Student: The target is a DUF371 domain-containing protein from a Candidatus Woesearchaeota archaeon: MDKTKHKIQFIAHGHENLLATHPRTFEFTKDKHLTKQGDCIIGVSATFDIDEIKKLGLKDNQKILIEISCNEKSDEITAYYNVGFTNNHEMVIRITDYKDQRTFAVKADKSSLEINRELVEMMKDDKNKIDVLIEKSYL

The starting minibinder is: QKKKLTEKQKEKKEFAILFLKIAKDYVIKNNRPYKPEFIKNAEKLIEKMRNVKDEEEFEKLVENVEDFGYDVGFGKEMTIDDFMKMVQ

Here is the predicted structure of the unmutated complex.
Amino acid sequence: MDKTKHKIQFIAHGHENLLATHPRTFEFTKDKHLTKQGDCIIGVSATFDIDEIKKLGLKDNQKILIEISCNEKSDEITAYYNVGFTNNHEMVIRITDYKDQRTFAVKADKSSLEINRELVEMMKDDKNKIDVLIEKSYL
Amino acid sequence: QKKKLTEKQKEKKEFAILFLKIAKDYVIKNNRPYKPEFIKNAEKLIEKMRNVKDEEEFEKLVENVEDFGYDVGFGKEMTIDDFMKMVQ
Repeated sequence: MDKTKHKIQFIAHGHENLLATHPRTFEFTKDKHLTKQGDCIIGVSATFDIDEIKKLGLKDNQKILIEISCNEKSDEITAYYNVGFTNNHEMVIRITDYKDQRTFAVKADKSSLEINRELVEMMKDDKNKIDVLIEKSYL
Repeated sequence: QKKKLTEKQKEKKEFAILFLKIAKDYVIKNNRPYKPEFIKNAEKLIEKMRNVKDEEEFEKLVENVEDFGYDVGFGKEMTIDDFMKMVQ
């Protein structure tokens, strides 16, 4: 009997240059370096794995819930999965409907600018771990 | 009934196509990461712009063009309207 996986979990890390001020996207990256020019980045040294994401079996445009937490602060974002997501280095979430190989999800209800600012303040410390949970939204 | 493009939108479409051609050349000249994918994506957006018939779809495509520009590092925070003003 197989208990199907309904959730994806990964970790990212904070960074002193993390601004989270991009009005159209937010992004997790496996890079450890971040300058203030990367204003869509909300986590570095991310541990997501495209093979694990594919095992969830999400259909194109499946509504998903993205829960982000750091140091007891949290936020939730809804968006729609892009089956064309194939990049194992950068994970982009967009408020528009633009899909490319780096685009994990589209039609998000929040960009990096709209993510809870108390959570973002916790994300500016490189000693802090950022927990990311992604699951199907049943609404 | 879906609304057709206005004359202002038809003009803006031509500038969005120009923006994409310049952004594609920028990707090539600067050897940007994911260069083959970015080139293909630019060409796909150009084709969509050439074929768009309705106002709502056009405005969504403009947003996609702007996302593409930001992704490749060309024209940070530049709208197509900003681009039109710059080149005129």

Tutor: Every structure and binding outcome here is computed from models of the complex, and none is measured.

Student: What does p.Leu45Ile do in the binder's second helix?

Tutor: The predicted effect is negative. Like leucine, isoleucine rests against target Tyr98, but binder Asp67 loses its salt bridge to target Arg94. Branching closer to the backbone may shift how the helices sit. The starting design remains the current lead.

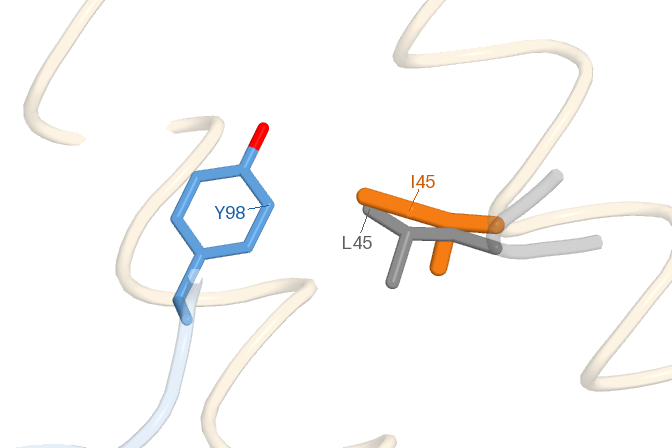
The p.Leu45Ile change beside target Tyr98, with the old side chain gray, the new one orange and target residues blue. Only one of the repeated predictions is pictured each time, with dashes for its possible hydrogen bonds; the discussion ignores those that don't recur across predictions.

Student: And p.Asp67Ser, in the third helix?

Tutor: It is strongly disfavored by the calculation. Binder Asp67 forms salt bridges with target Arg24 and Arg94, hydrogen-bonds to target Thr96, and lies against both that threonine and target Tyr98. With serine, the complex cannot be modeled reliably. A short, neutral side chain probably cannot replace a carboxylate between these arginines.

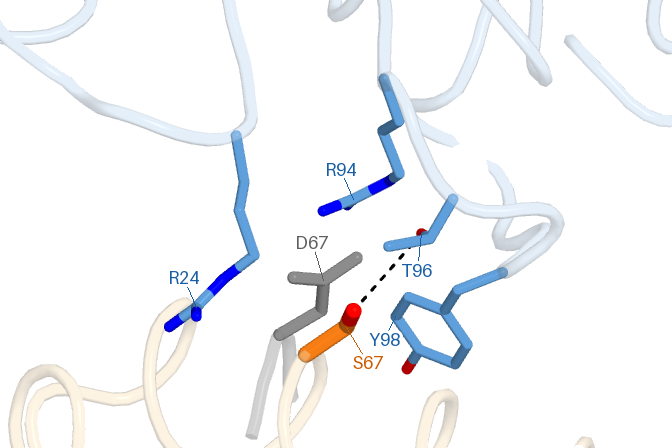
The p.Asp67Ser change with target Arg24, Arg94, Thr96 and Tyr98.

Student: What about p.Asp67Thr?

Tutor: This candidate is expected to be a much weaker binder, again with no dependable placement on the target. Threonine offers a hydroxyl and more bulk than serine, but it also lacks the charge that presumably holds the target arginines.

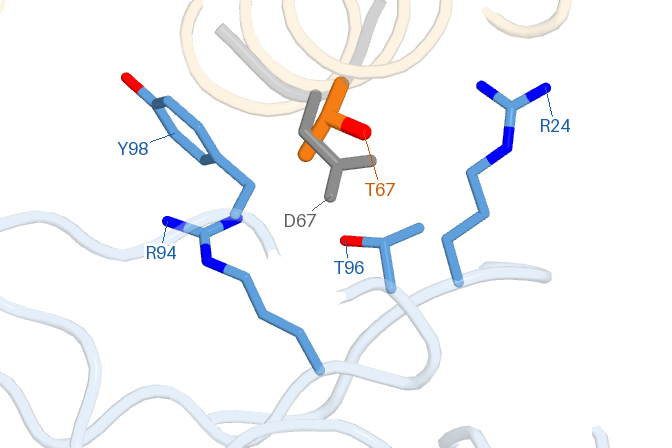
The p.Asp67Thr change with target Arg24, Arg94, Thr96 and Tyr98.

Student: How does p.Phe68Val fare, one position along?

Tutor: It is predicted to destabilize the complex greatly. Binder Phe68 only grazes target Tyr98, yet valine leaves the binding arrangement uncertain. So little contact doesn't explain the loss; perhaps the ring supports the binder's own fold.

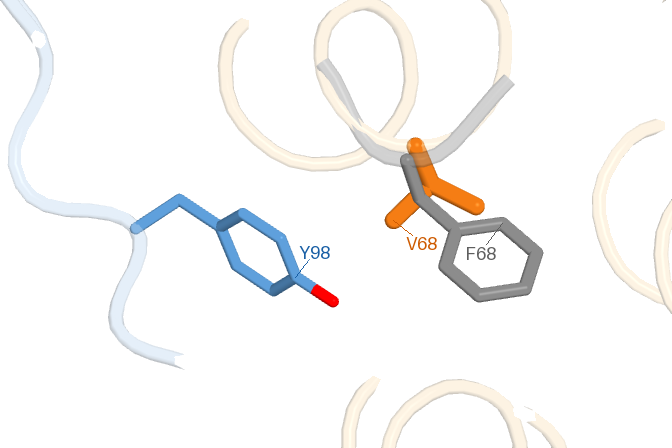
The p.Phe68Val change near target Tyr98.

Student: What happens with p.Glu63Leu, earlier in that helix?

Tutor: Predicted binding is essentially unchanged. Binder Glu63 has a backbone hydrogen bond to target Arg24, whereas leucine just brushes target Arg24 and Thr96. Meanwhile, binder Tyr70 gains contact with target Cys40. The charge at 63 seems dispensable, but the change is not kept.

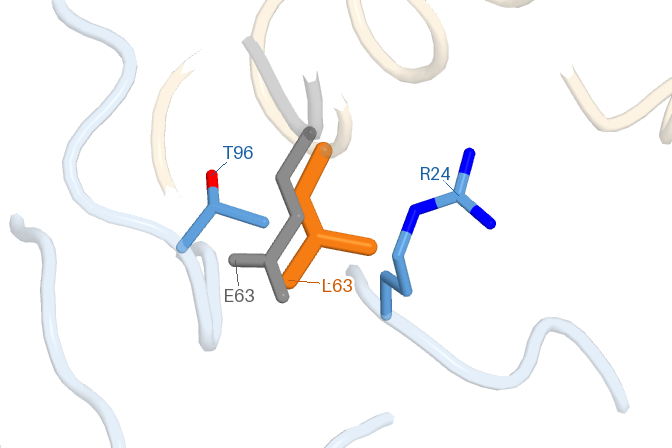
The p.Glu63Leu change with target Arg24 and Thr96.

Student: And p.Glu63Gln together with p.Asn64Leu?

Tutor: The calculation strongly disfavors the pair. The current lead has that backbone bond from position 63, and its Asn64 sits against target Tyr98; this candidate has no trustworthy docked structure. Since position 63 tolerates leucine, losing the polar side chain at 64 is a plausible cause, but neither change is tested alone.

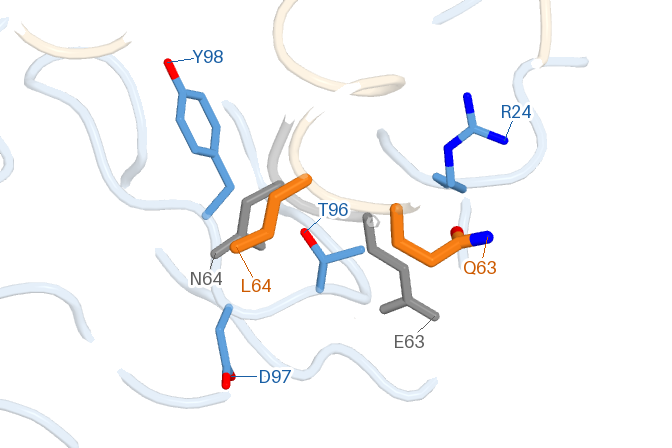
The p.Glu63Gln and p.Asn64Leu changes with target Arg24, Thr96, Asp97 and Tyr98.

Student: What about p.Tyr34Phe, in the loop before the second helix?

Tutor: The predicted effect is positive, and this becomes the current lead. Tyrosine lies against target Asn87, Glu90 and Arg102, while phenylalanine, lacking the hydroxyl, makes no lasting target contact. However, binder Lys35 gains a salt bridge to target Glu90, binder Asn41 hydrogen-bonds to target Asp100, and binder Glu77 no longer sits near the like-charged target Asp39. The benefit seems to come from a resettling of the interface.

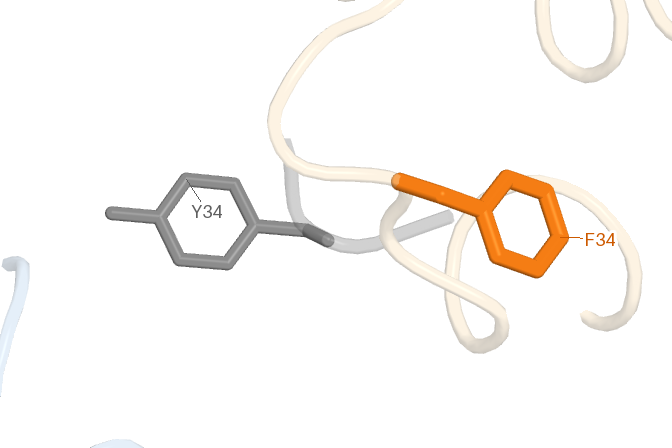
The p.Tyr34Phe change, with the old binder overlaid on the new pose and no target residue near enough to draw.

Student: On that background, what does p.Asp67Lys do?

Tutor: A much weaker binder is expected. In the current lead, Asp67 keeps its links to target Arg24, Thr96 and Tyr98, though not the bridge to target Arg94. Lysine yields no reliable complex, plausibly because it brings positive charge to a patch already lined with arginines.

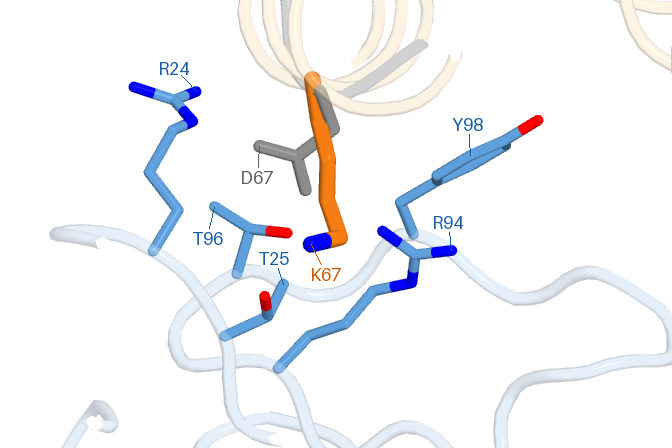
The p.Asp67Lys variant overlaid on the earlier design's pose, with target Arg24, Thr25, Arg94, Thr96 and Tyr98.

Student: And p.Asp71Glu, a helical turn further on?

Tutor: This is predicted to destabilize the complex severely. Binder Asp71 bridges target Arg94 and Arg102, despite the like charge of target Asp100 nearby. With glutamate, the binder's placement becomes uncertain. The charge is the same, so the extra methylene probably carries the carboxylate past its best position.

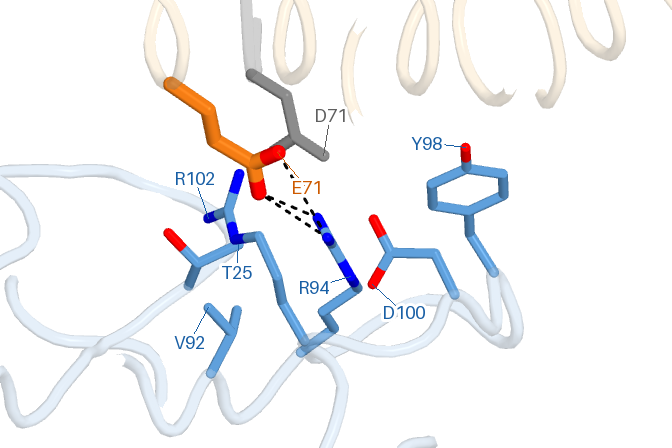
The p.Asp71Glu change with target Thr25, Val92, Arg94, Tyr98, Asp100 and Arg102.

Student: How does p.Leu45Ile do now that the binder has Phe34?

Tutor: The predicted effect is strongly negative. Contact with target Tyr98 persists, but this time binder Glu66 loses its salt bridge to target Arg24. On both backgrounds a third-helix salt bridge goes, suggesting that leucine's shape helps position that helix.

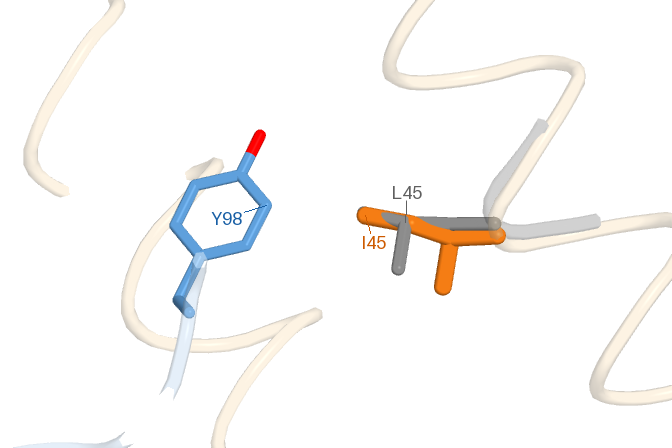
The p.Leu45Ile change beside target Tyr98.

Student: What about combining p.Asp67Ile and p.Tyr70Trp?

Tutor: That candidate is heavily disfavored by the calculation, and no dependable binding arrangement emerges. Isoleucine removes the carboxylate facing target Arg24 and Thr96, while tryptophan enlarges a ring that nestles against target His22, Pro23 and Arg24. Losing Asp67 could be enough, given its other replacements, so tryptophan's own effect is unknown.

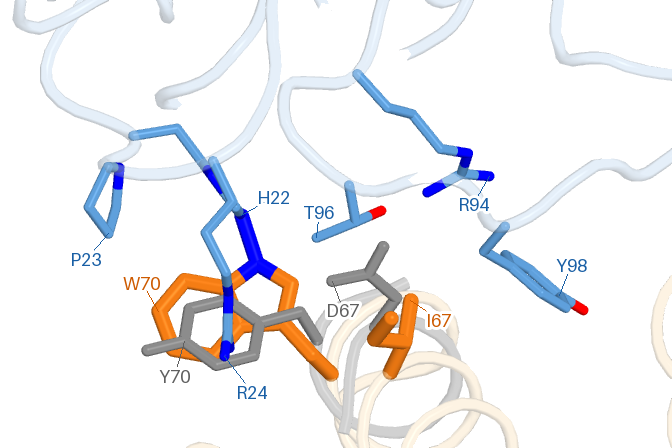
The p.Asp67Ile and p.Tyr70Trp changes with target His22, Pro23, Arg24, Arg94, Thr96 and Tyr98.

Student: And p.Lys35His, at the start of the second helix?

Tutor: It is expected to be a far weaker binder. Lysine forms a salt bridge with target Glu90, whereas histidine holds no consistent contact. Being shorter and mostly neutral, it is probably a poor partner for that glutamate.

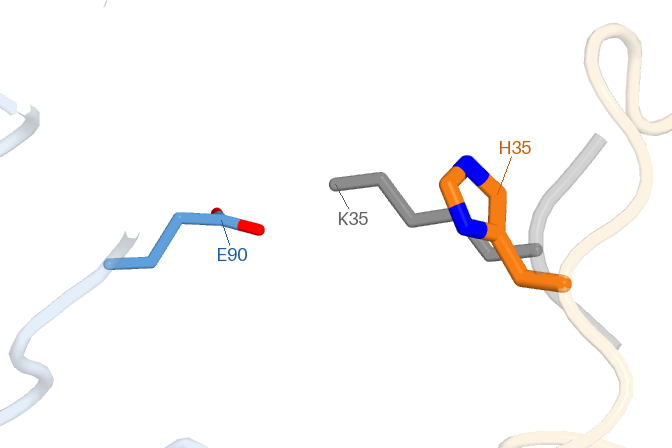
The p.Lys35His change with target Glu90.

Student: What does p.Asn64His do in the third helix?

Tutor: It is predicted to stabilize the complex and is carried forward. Histidine preserves asparagine's contact with target Tyr98 and adds a hydrogen bond to target Asp97, which also gains a salt bridge from binder Lys60. A polar ring seems well suited to an aromatic residue and an acid lying side by side.

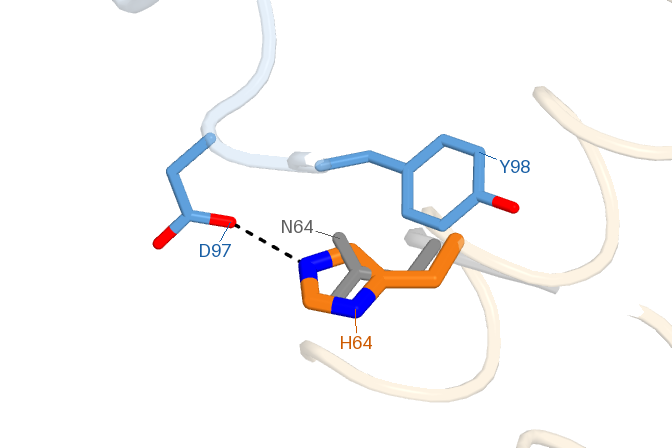
The p.Asn64His change with target Asp97 and Tyr98.

Student: What happens with p.Asn31Pro and p.Glu63Leu together?

Tutor: The calculation favors the pair, and both join the current lead. Binder position 31, in a loop, has no persistent target contact before or after. Leu63 retains the backbone hydrogen bond to target Arg24, which needs no particular side chain. Elsewhere, binder Phe34 settles against target Asn87 and His89, and binder Glu37 against target Gln101. Binder Lys35 and Asn41 lose their respective links to target Glu90 and Asp100.

Proline may stiffen the loop, and p.Glu63Leu alone is neutral on the starting design. But the background differs here, so neither change can take the credit.

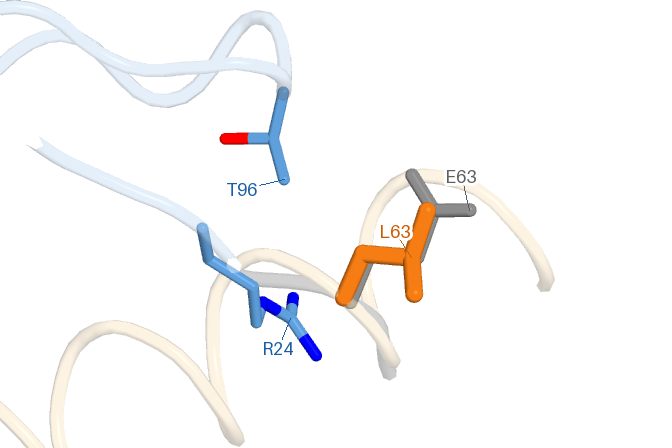
The p.Glu63Leu change with target Arg24 and Thr96.

Student: How does p.Phe68Val fare on this background?

Tutor: Its predicted effect is again strongly negative. Phenylalanine still only skims target Tyr98, and valine again leaves the complex poorly defined. The repeat fits a structural role for the ring, without proving one.

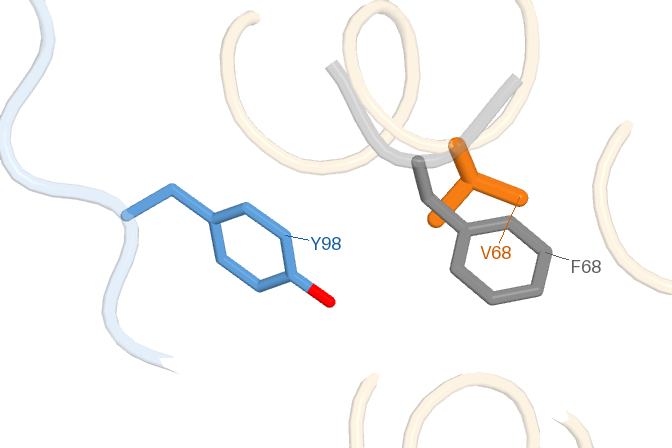
The p.Phe68Val variant overlaid on the earlier design's pose, with target Tyr98.

Student: And p.Phe38Trp, in the second helix?

Tutor: A weaker binder is expected. Phenylalanine lies against target Arg102, which tryptophan hardly contacts. Binder Phe34 also loses target Asn87 and His89, and binder Asn41 loses a hydrogen bond to target Gln101. The larger ring may push this part of the binder away.

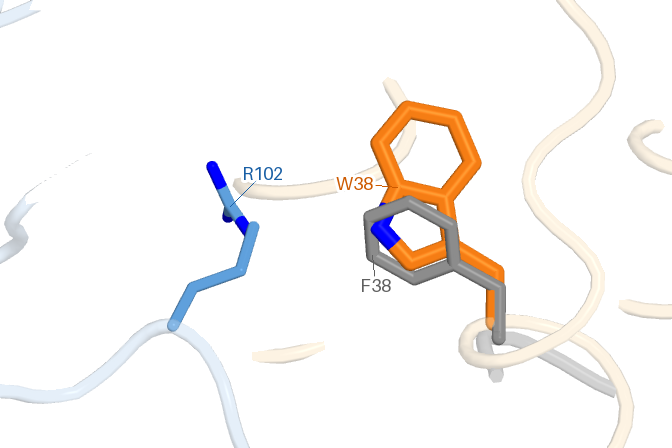
The p.Phe38Trp change with target Arg102.

Student: What about p.Asp67Gln?

Tutor: It is predicted to destabilize the complex substantially. In the current lead, Asp67 bridges target Arg24 and Arg94 and hydrogen-bonds to target Thr96. Glutamine merely rests against target Arg94 and Tyr98, and binder Leu63 and Glu66 both lose their hold on target Arg24. As with the other replacements, the missing negative charge is the likely cause.

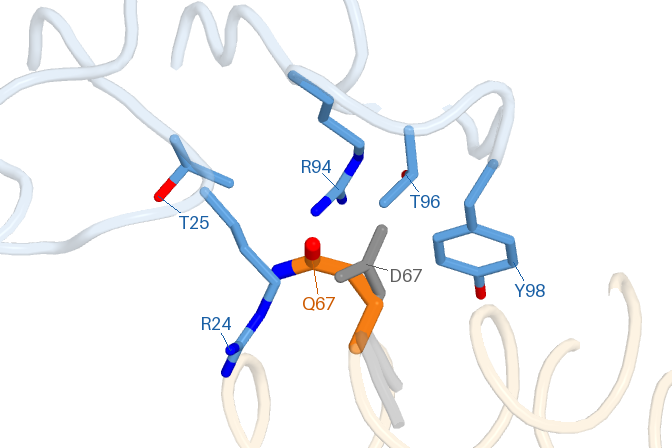
The p.Asp67Gln change with target Arg24, Thr25, Arg94, Thr96 and Tyr98.

Student: And p.Glu57Asp, early in the third helix?

Tutor: The predicted effect is neutral, so the current lead stands. Neither acid makes regular contact with the target, which probably explains why length matters so little here.

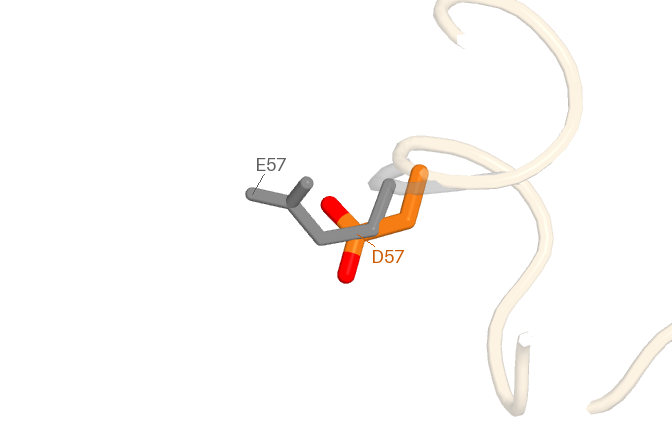
The p.Glu57Asp change, with no target residue near enough to draw.

Student: What do p.Ile28Glu and p.Lys60Arg do together?

Tutor: The calculation rates them about level with the current lead, and neither is kept. Binder position 28, in the first helix, has no sustained target contact with either residue. Binder Lys60 now only grazes target Asp97, while arginine forms a salt bridge with it. That bridge may be worth little, or the other change may offset it.

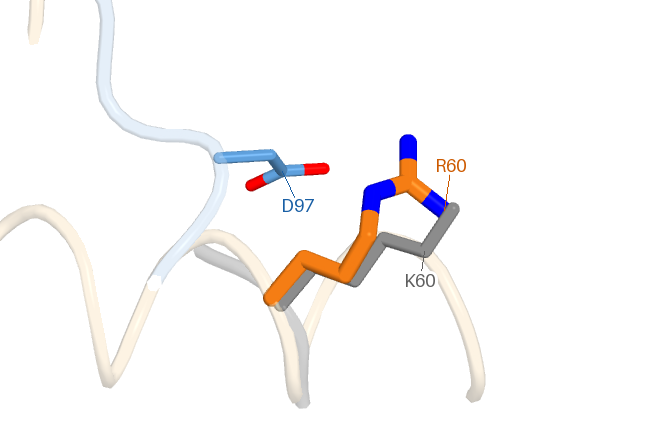
The p.Lys60Arg change with target Asp97.

Student: Which design comes out best overall?

Tutor: The one carrying p.Asn31Pro, p.Tyr34Phe, p.Glu63Leu and p.Asn64His. It is expected to be a much stronger binder than the starting design, and its interface is modeled with confidence.

Its sequence is: QKKKLTEKQKEKKEFAILFLKIAKDYVIKNPRPFKPEFIKNAEKLIEKMRNVKDEEEFEKLVLHVEDFGYDVGFGKEMTIDDFMKMVQ

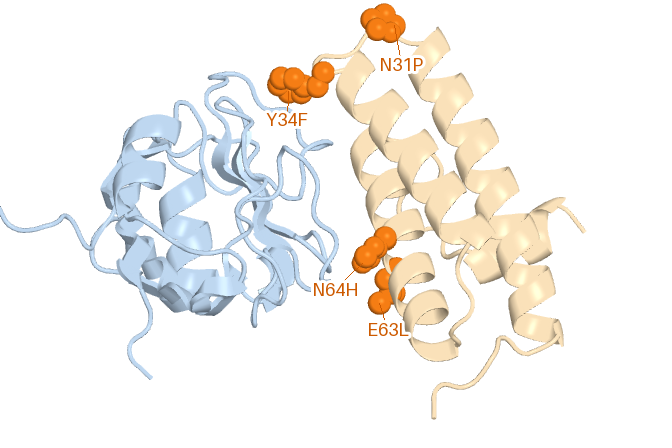
The whole final complex, with the target pale blue, the binder pale orange and side chains that differ from the start as orange spheres.

Student: So what does this target want from a binder?

Tutor: The predictions favor acids on the third helix facing the target's arginines: Asp67 for target Arg24 and Arg94, Asp71 for target Arg94 and Arg102, and Glu66 for target Arg24. Around target Tyr98 they favor leucine at binder position 45 and histidine at 64, which also hydrogen-bonds to target Asp97. They favor phenylalanine at binder position 34, which ends up against target Asn87, His89 and Glu90, at 38 against target Arg102, and at 68, probably for the fold.

In supporting roles, binder Glu37 and Asn41 meet target Gln101, binder Tyr70 meets target His22, and binder Lys76 pairs with target Asp39. Binder positions 57 and 63 appear more forgiving.

The calculations argue against neutral or positive residues at binder position 67, a longer acid at 71, isoleucine at 45, valine at 68, tryptophan at 38, and histidine at 35 where lysine pairs with target Glu90.